# Editing a nanobody against an EthD domain-containing protein

The starting design is a nanobody that sits against a mostly helical face of its target, an EthD domain-containing protein from Aspergillaceae. All structures and outcomes here are computed predictions, and none has been measured.

Target, possibly one domain of the protein: MPFKLLLFVSRLPHISPEAFKSQYEEHITLVKRLAGDTFPLLHKRTYLARTTVDIPPEGATSRNANTPATVLMGQQSDYDYDVIAEITFADQEGFAAFRQKVSAPDAPEAAAELHAHEAKFMDAEKFGIVVVGDVLETKR

Starting binder: QVQLVESGGGLVQAGGSLRLSCAASGFDFGYFSMAWYRQAPGKEREWVAAISEDKGSTKYADSVKGRFTISRDNAKNTVYLQMNSLKPEDTAVYYCYVWAGLSYWGQGTQVTVSA

Numbering runs sequentially along each chain, without an antibody scheme. The binder's CDR1 and CDR2 loops gather around target R99 and Q100, while CDR3 lies by target E118 and the loop beyond it. Binder framework residues Y37, W47 and W105 also touch the target.

1. Binder Y97, in CDR3, rests against target S103 and A111. Does Y97I weaken predicted binding? Yes, greatly, and the tyrosine stays. The mutant has no reliable placement on the target, suggesting that a shorter, branched side chain cannot replace the ring's support.

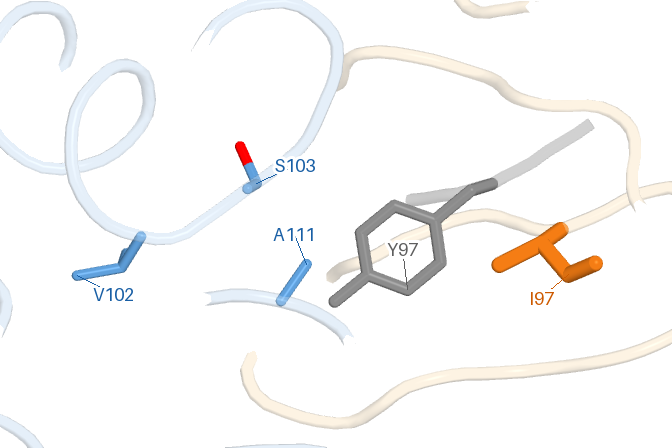
Y97I beside target V102, S103 and A111, with the old side chain gray, the new one orange and target residues blue. Each close-up shows one of several predicted models, with close polar atoms joined by dashes; the discussion ignores those that don't recur across predictions.

2. Binder L102, in CDR3, touches target E118, M122, A124 and F127. True or false: L102A strengthens binding? False; predicted binding is essentially unchanged, and leucine stays. Alanine reaches only target F127, so the other contacts probably contribute little.

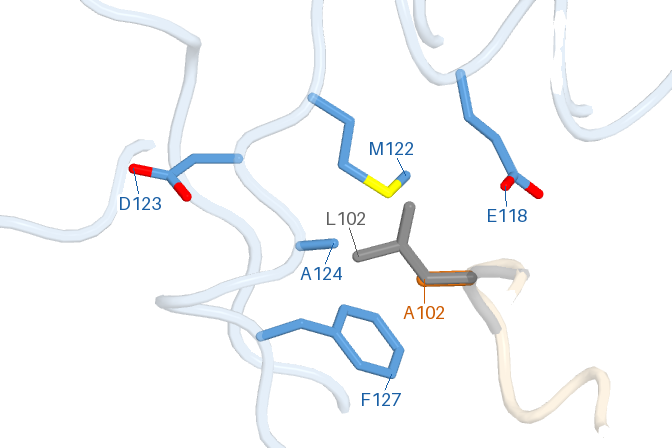
L102A beside target E118, M122, A124 and F127.

3. Binder W99, in CDR3, nestles among target V31, F98, V102 and L114 and hydrogen-bonds to E118. Would you expect W99K to loosen the hold? Yes, the modelled hold loosens, and the edit is dropped. Lysine touches target S103 and forms a salt bridge with E118, but the binder shifts and loses a backbone hydrogen bond to E118. The charge pair apparently cannot repay the lost hydrophobic packing.

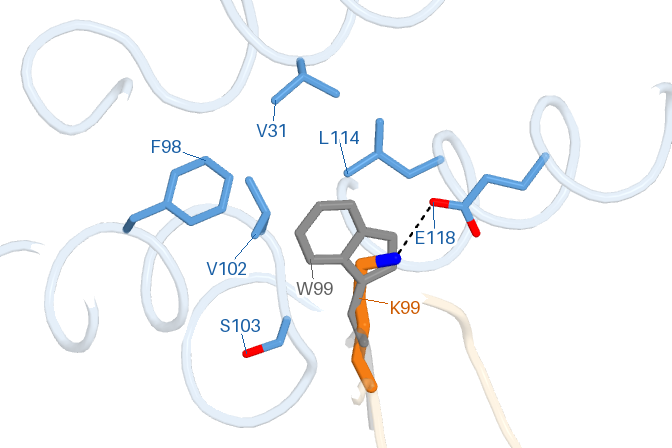
W99K among target V31, F98, V102, L114 and E118.

4. The binder's own S103, in CDR3, touches target H115 and hydrogen-bonds to E118 through both backbone and side chain. Does S103Y make a weaker binder? Yes, a much weaker one is predicted, so serine stays. No dependable bound arrangement emerges, perhaps because the ring is too bulky for this close approach.

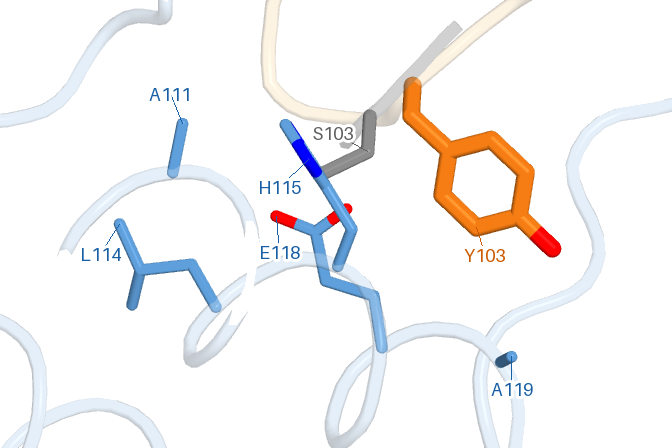
Binder S103Y near target L114, H115 and E118.

5. Binder Y31, in CDR1, lies against target F3 and F95, with a backbone hydrogen bond to R99. True or false: Y31W strengthens binding? True, predicted binding improves, and this mutant becomes the best design so far. Tryptophan keeps those contacts and adds target Q92, while binder Q1 meets target E125. The larger ring probably covers this aromatic patch more fully.

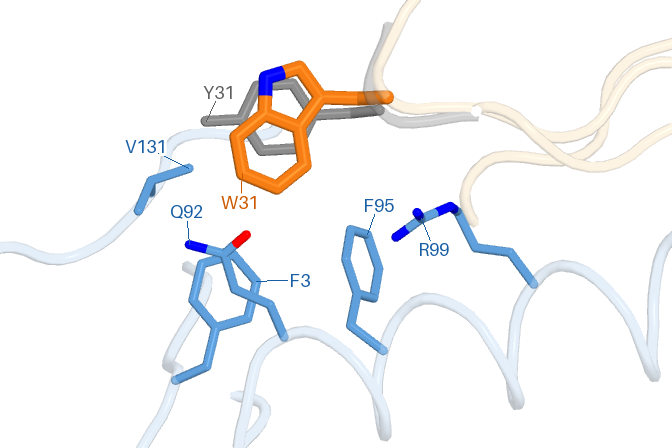
Y31W beside target F3, Q92, F95 and R99.

6. Binder L102 now touches target M122, A124 and F127. Would you expect L102I to loosen the hold? No, the computed hold is about the same, and leucine remains. Isoleucine keeps those neighbors and adds target E118, apparently filling much the same role.

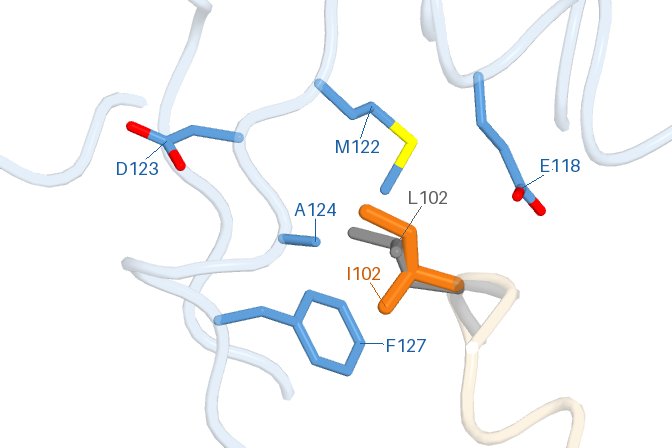
L102I beside target E118, M122, A124 and F127.

7. Binder F32, in CDR1, leans on target R99. Is binding weaker with F32Q? Yes, it is predicted to be far weaker, and the edit is discarded. The mutant cannot be placed with any certainty. The ring may support both the arginine and the binder's own loop in a way flexible, polar glutamine cannot.

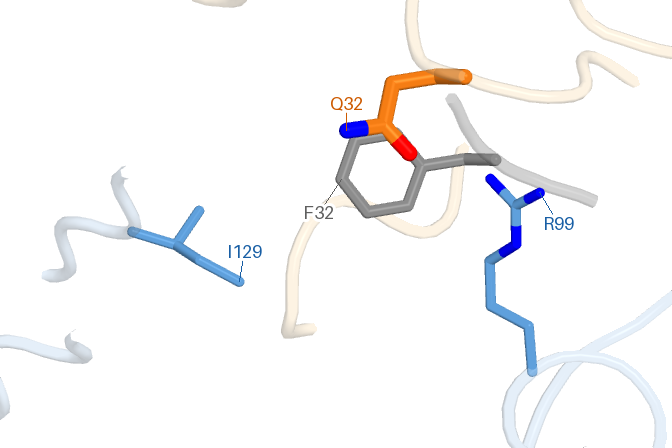
F32Q near target R99 and I129.

8. Binder F32 still rests on the positively charged target R99. True or false: F32E strengthens binding? False; predicted binding falls sharply, and phenylalanine stays. Again no trustworthy arrangement appears. Together with glutamine, this suggests that the position needs nonpolar bulk more than a complementary charge.

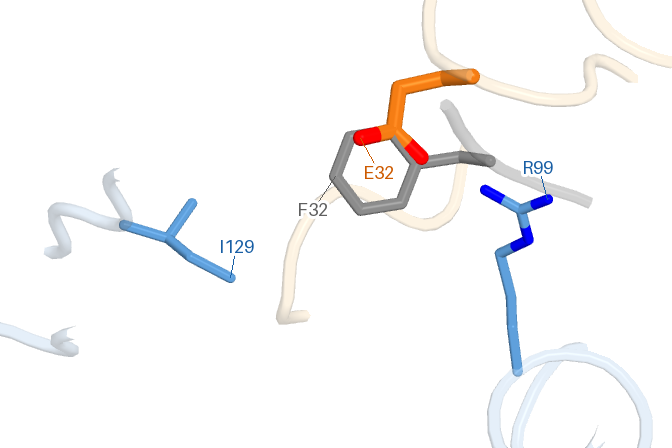
F32E near target R99 and I129.

9. Binder S33, in CDR1, touches target Q100. Would you expect S33D to loosen the hold? No, the modelled hold tightens greatly, making this the best design so far. Aspartate lies against target R99 and forms a salt bridge, the likely source of the gain. Elsewhere, binder W47 gains a hydrogen bond to the backbone of target S103, and binder Y37 trades target A111 for H115. Binder W31 and F32 lose touch with target F95 and R99, respectively.

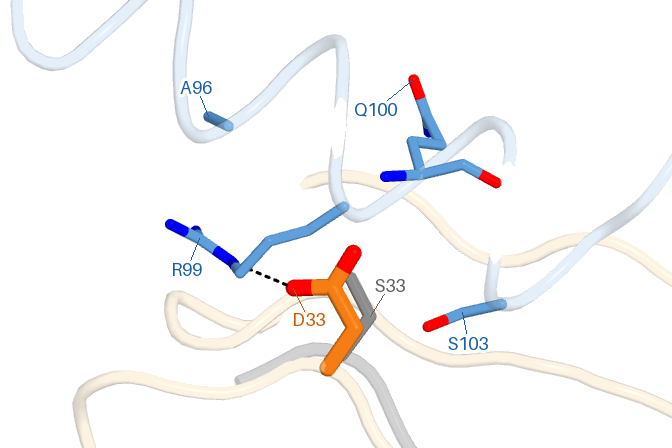
S33D beside target R99, Q100 and S103.

10. Binder L102 sits against target M122, A124 and F127. Does L102M make a weaker binder? Not weaker, just equivalent in the prediction, so leucine is retained. Methionine also reaches target D123, but extra contact along this loop seems to bring little benefit.

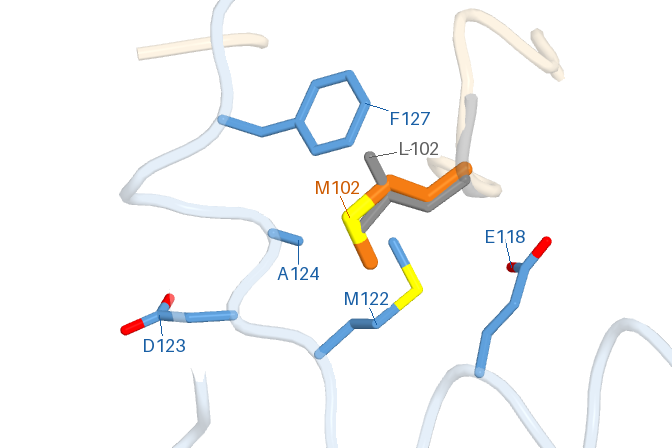
L102M beside target M122, D123, A124 and F127.

11. Binder D33 holds its salt bridge with target R99. True or false: D33F strengthens binding? False; computed binding gets far weaker, and aspartate stays. Phenylalanine touches target Q100, S103 and A104, but the salt bridge disappears, as does the hydrogen bond from binder W47. Added bulk appears to be a poor substitute for these polar links.

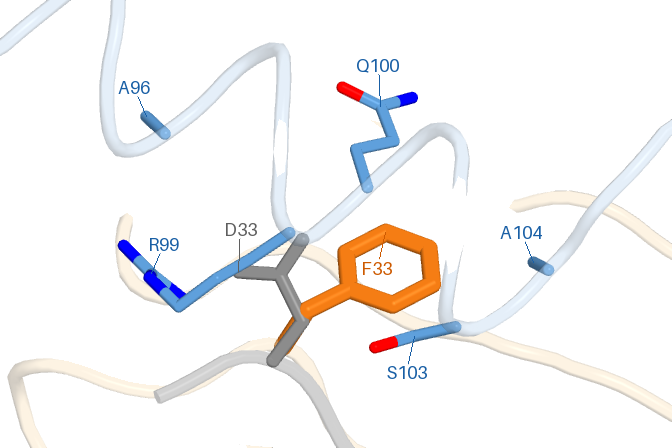
D33F near target R99, Q100, S103 and A104.

12. Binder L102 still meets target M122, A124 and F127. Would you expect L102W to loosen the hold? Yes, the predicted hold loosens severely, and the edit is dropped. No convincing bound position is found. Since alanine, isoleucine and methionine are all tolerated, tryptophan probably exceeds the available room.

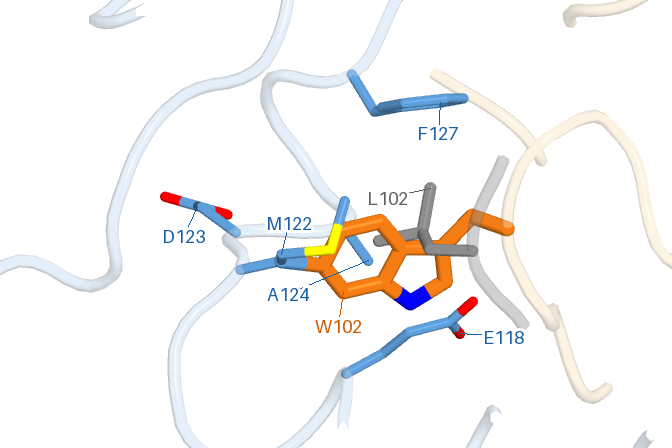
L102W beside target E118, M122, A124 and F127.

13. Binder W31 now touches target F3 and Q92 and keeps its backbone hydrogen bond to R99. Does the reversal W31Y weaken binding? Yes, by a large predicted margin, so tryptophan remains. Tyrosine retains only the backbone bond, and binder S57 and K59 let go of target Q100, although K59 gains a salt bridge with target D106. With binder D33 present, the larger ring seems necessary to reach the patch around target F3.

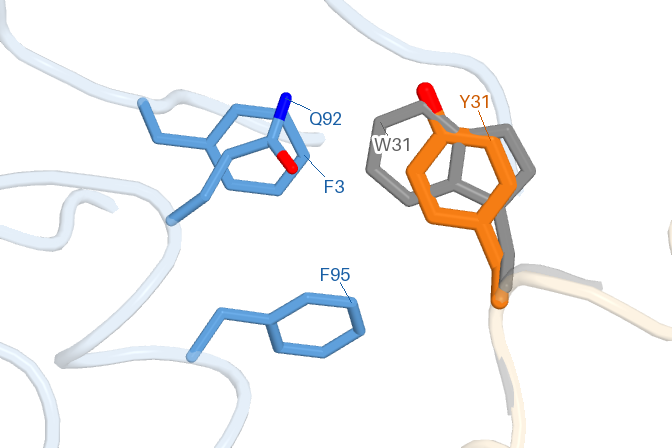
W31Y beside target F3, Q92 and F95.

14. Binder S57, in CDR2, hydrogen-bonds to target Q100. True or false: S57T strengthens binding? False; modelled binding hardly changes, and serine stays. Threonine keeps the bond and also rests against the glutamine, so its extra methyl group appears to add little.

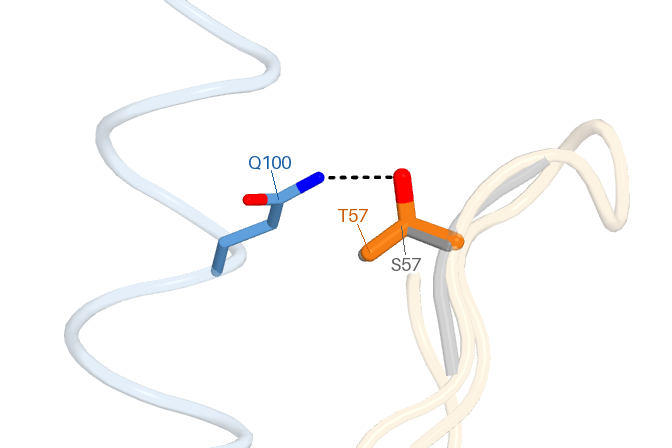
S57T beside target Q100.

15. Binder A100, in CDR3, only grazes target F127 and I129. Would you expect A100L to loosen the hold? No, the predicted hold tightens, and this mutant becomes the best design so far. Leucine makes similarly faint contact with the same residues, so the contacts do not explain the gain.

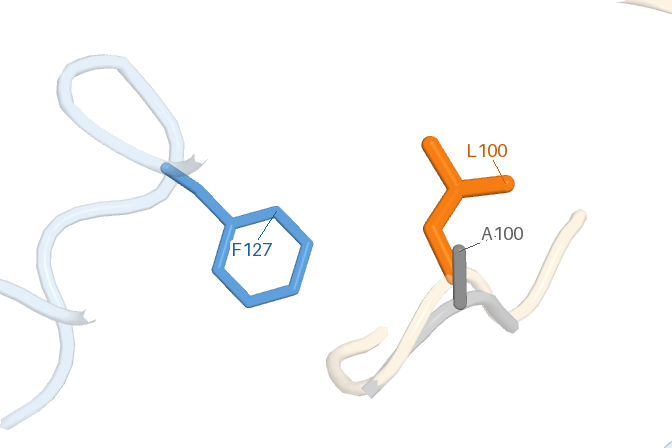
A100L near target F127.

16. Binder E53, in CDR2, forms a salt bridge with target R99. Does E53D make a weaker binder? No, an equivalent one is predicted, and glutamate stays. Aspartate keeps the bridge and lies against the arginine, while binder D33 gains a hydrogen bond to target S103. Side-chain length seems to matter little here.

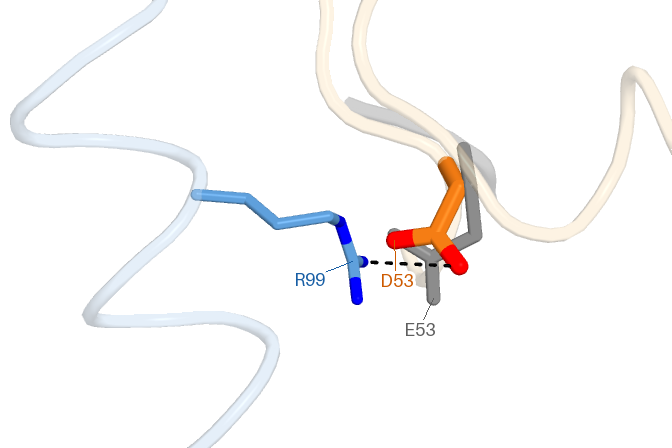
E53D beside target R99.

17. Binder S103 grips target E118 through backbone and side-chain hydrogen bonds. True or false: S103L strengthens binding? False; predicted binding is far weaker, and serine remains. Leucine keeps the backbone bond and touches target H115, but the side-chain bond goes, and binder Y37 and W105 lose contact with that histidine. As with tyrosine, a larger residue probably crowds a site suited to a small hydroxyl-bearing one.

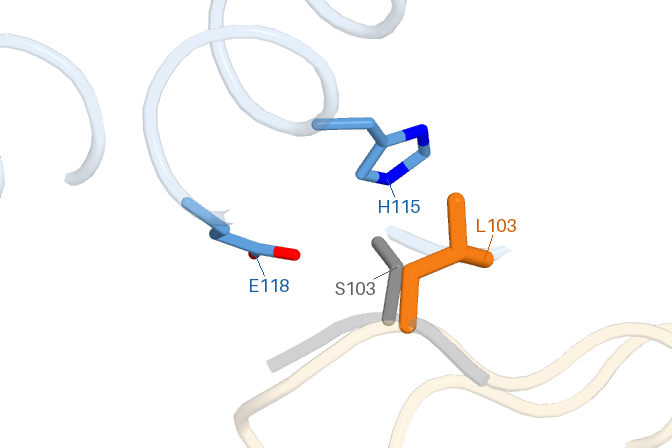
Binder S103L beside target H115 and E118.

18. Binder E53 still pairs its charge with target R99. Would you expect E53I to loosen the hold? No, the computed hold is essentially unchanged, and glutamate is kept. Isoleucine rests on the arginine without a salt bridge, and binder W31 loses its backbone bond to it. The charge at position 53 seems dispensable, perhaps because binder D33 already supplies one.

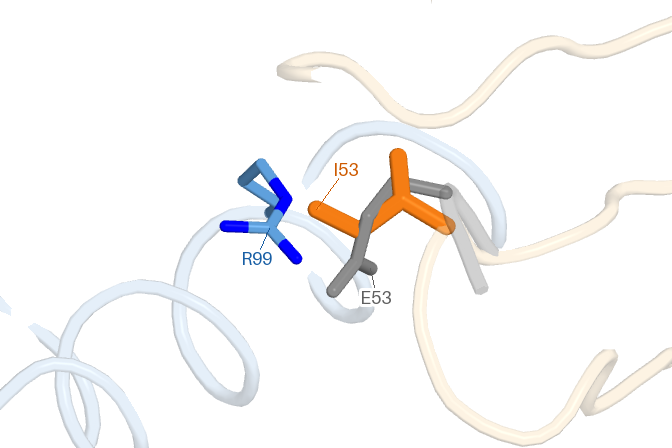
E53I beside target R99.

The best design overall carries Y31W, S33D and A100L. It is predicted to bind far better than the starting design, with a well-defined modelled interface.

Final binder: QVQLVESGGGLVQAGGSLRLSCAASGFDFGWFDMAWYRQAPGKEREWVAAISEDKGSTKYADSVKGRFTISRDNAKNTVYLQMNSLKPEDTAVYYCYVWLGLSYWGQGTQVTVSA

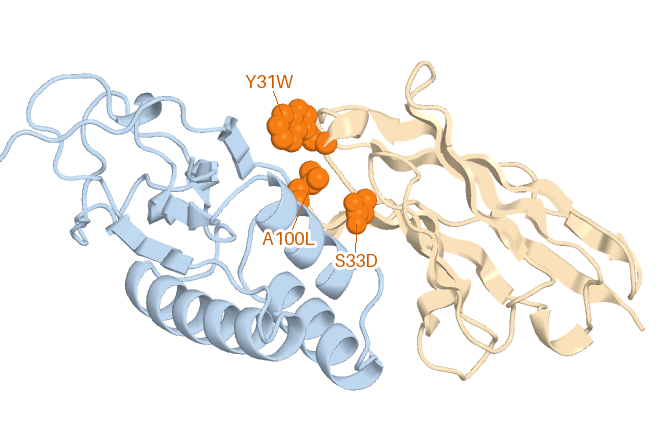
The whole final complex, with the target pale blue, the binder pale orange and the side chains changed by Y31W, S33D and A100L as orange spheres.

The predictions favor a binder anchored around target R99 and E118. In CDR1, they favor tryptophan at 31 reaching toward target F3, phenylalanine at 32, and aspartate at 33 pairing with target R99. In CDR3, they favor tyrosine at 97, tryptophan at 99 against the target's hydrophobic patch, and a small serine at 103 bonded to target E118. Leucine is preferred to alanine at binder position 100, for reasons that remain unclear.

Binder positions 53 and 57 accept the substitutions tried, and 102 accepts small or medium nonpolar side chains, all without clear predicted gain. The changes to avoid, by these predictions, are replacing the rings at 32, 97 or 99 with nonaromatic side chains, returning to tyrosine at 31, putting bulky residues at 33 or 103, and placing tryptophan at 102.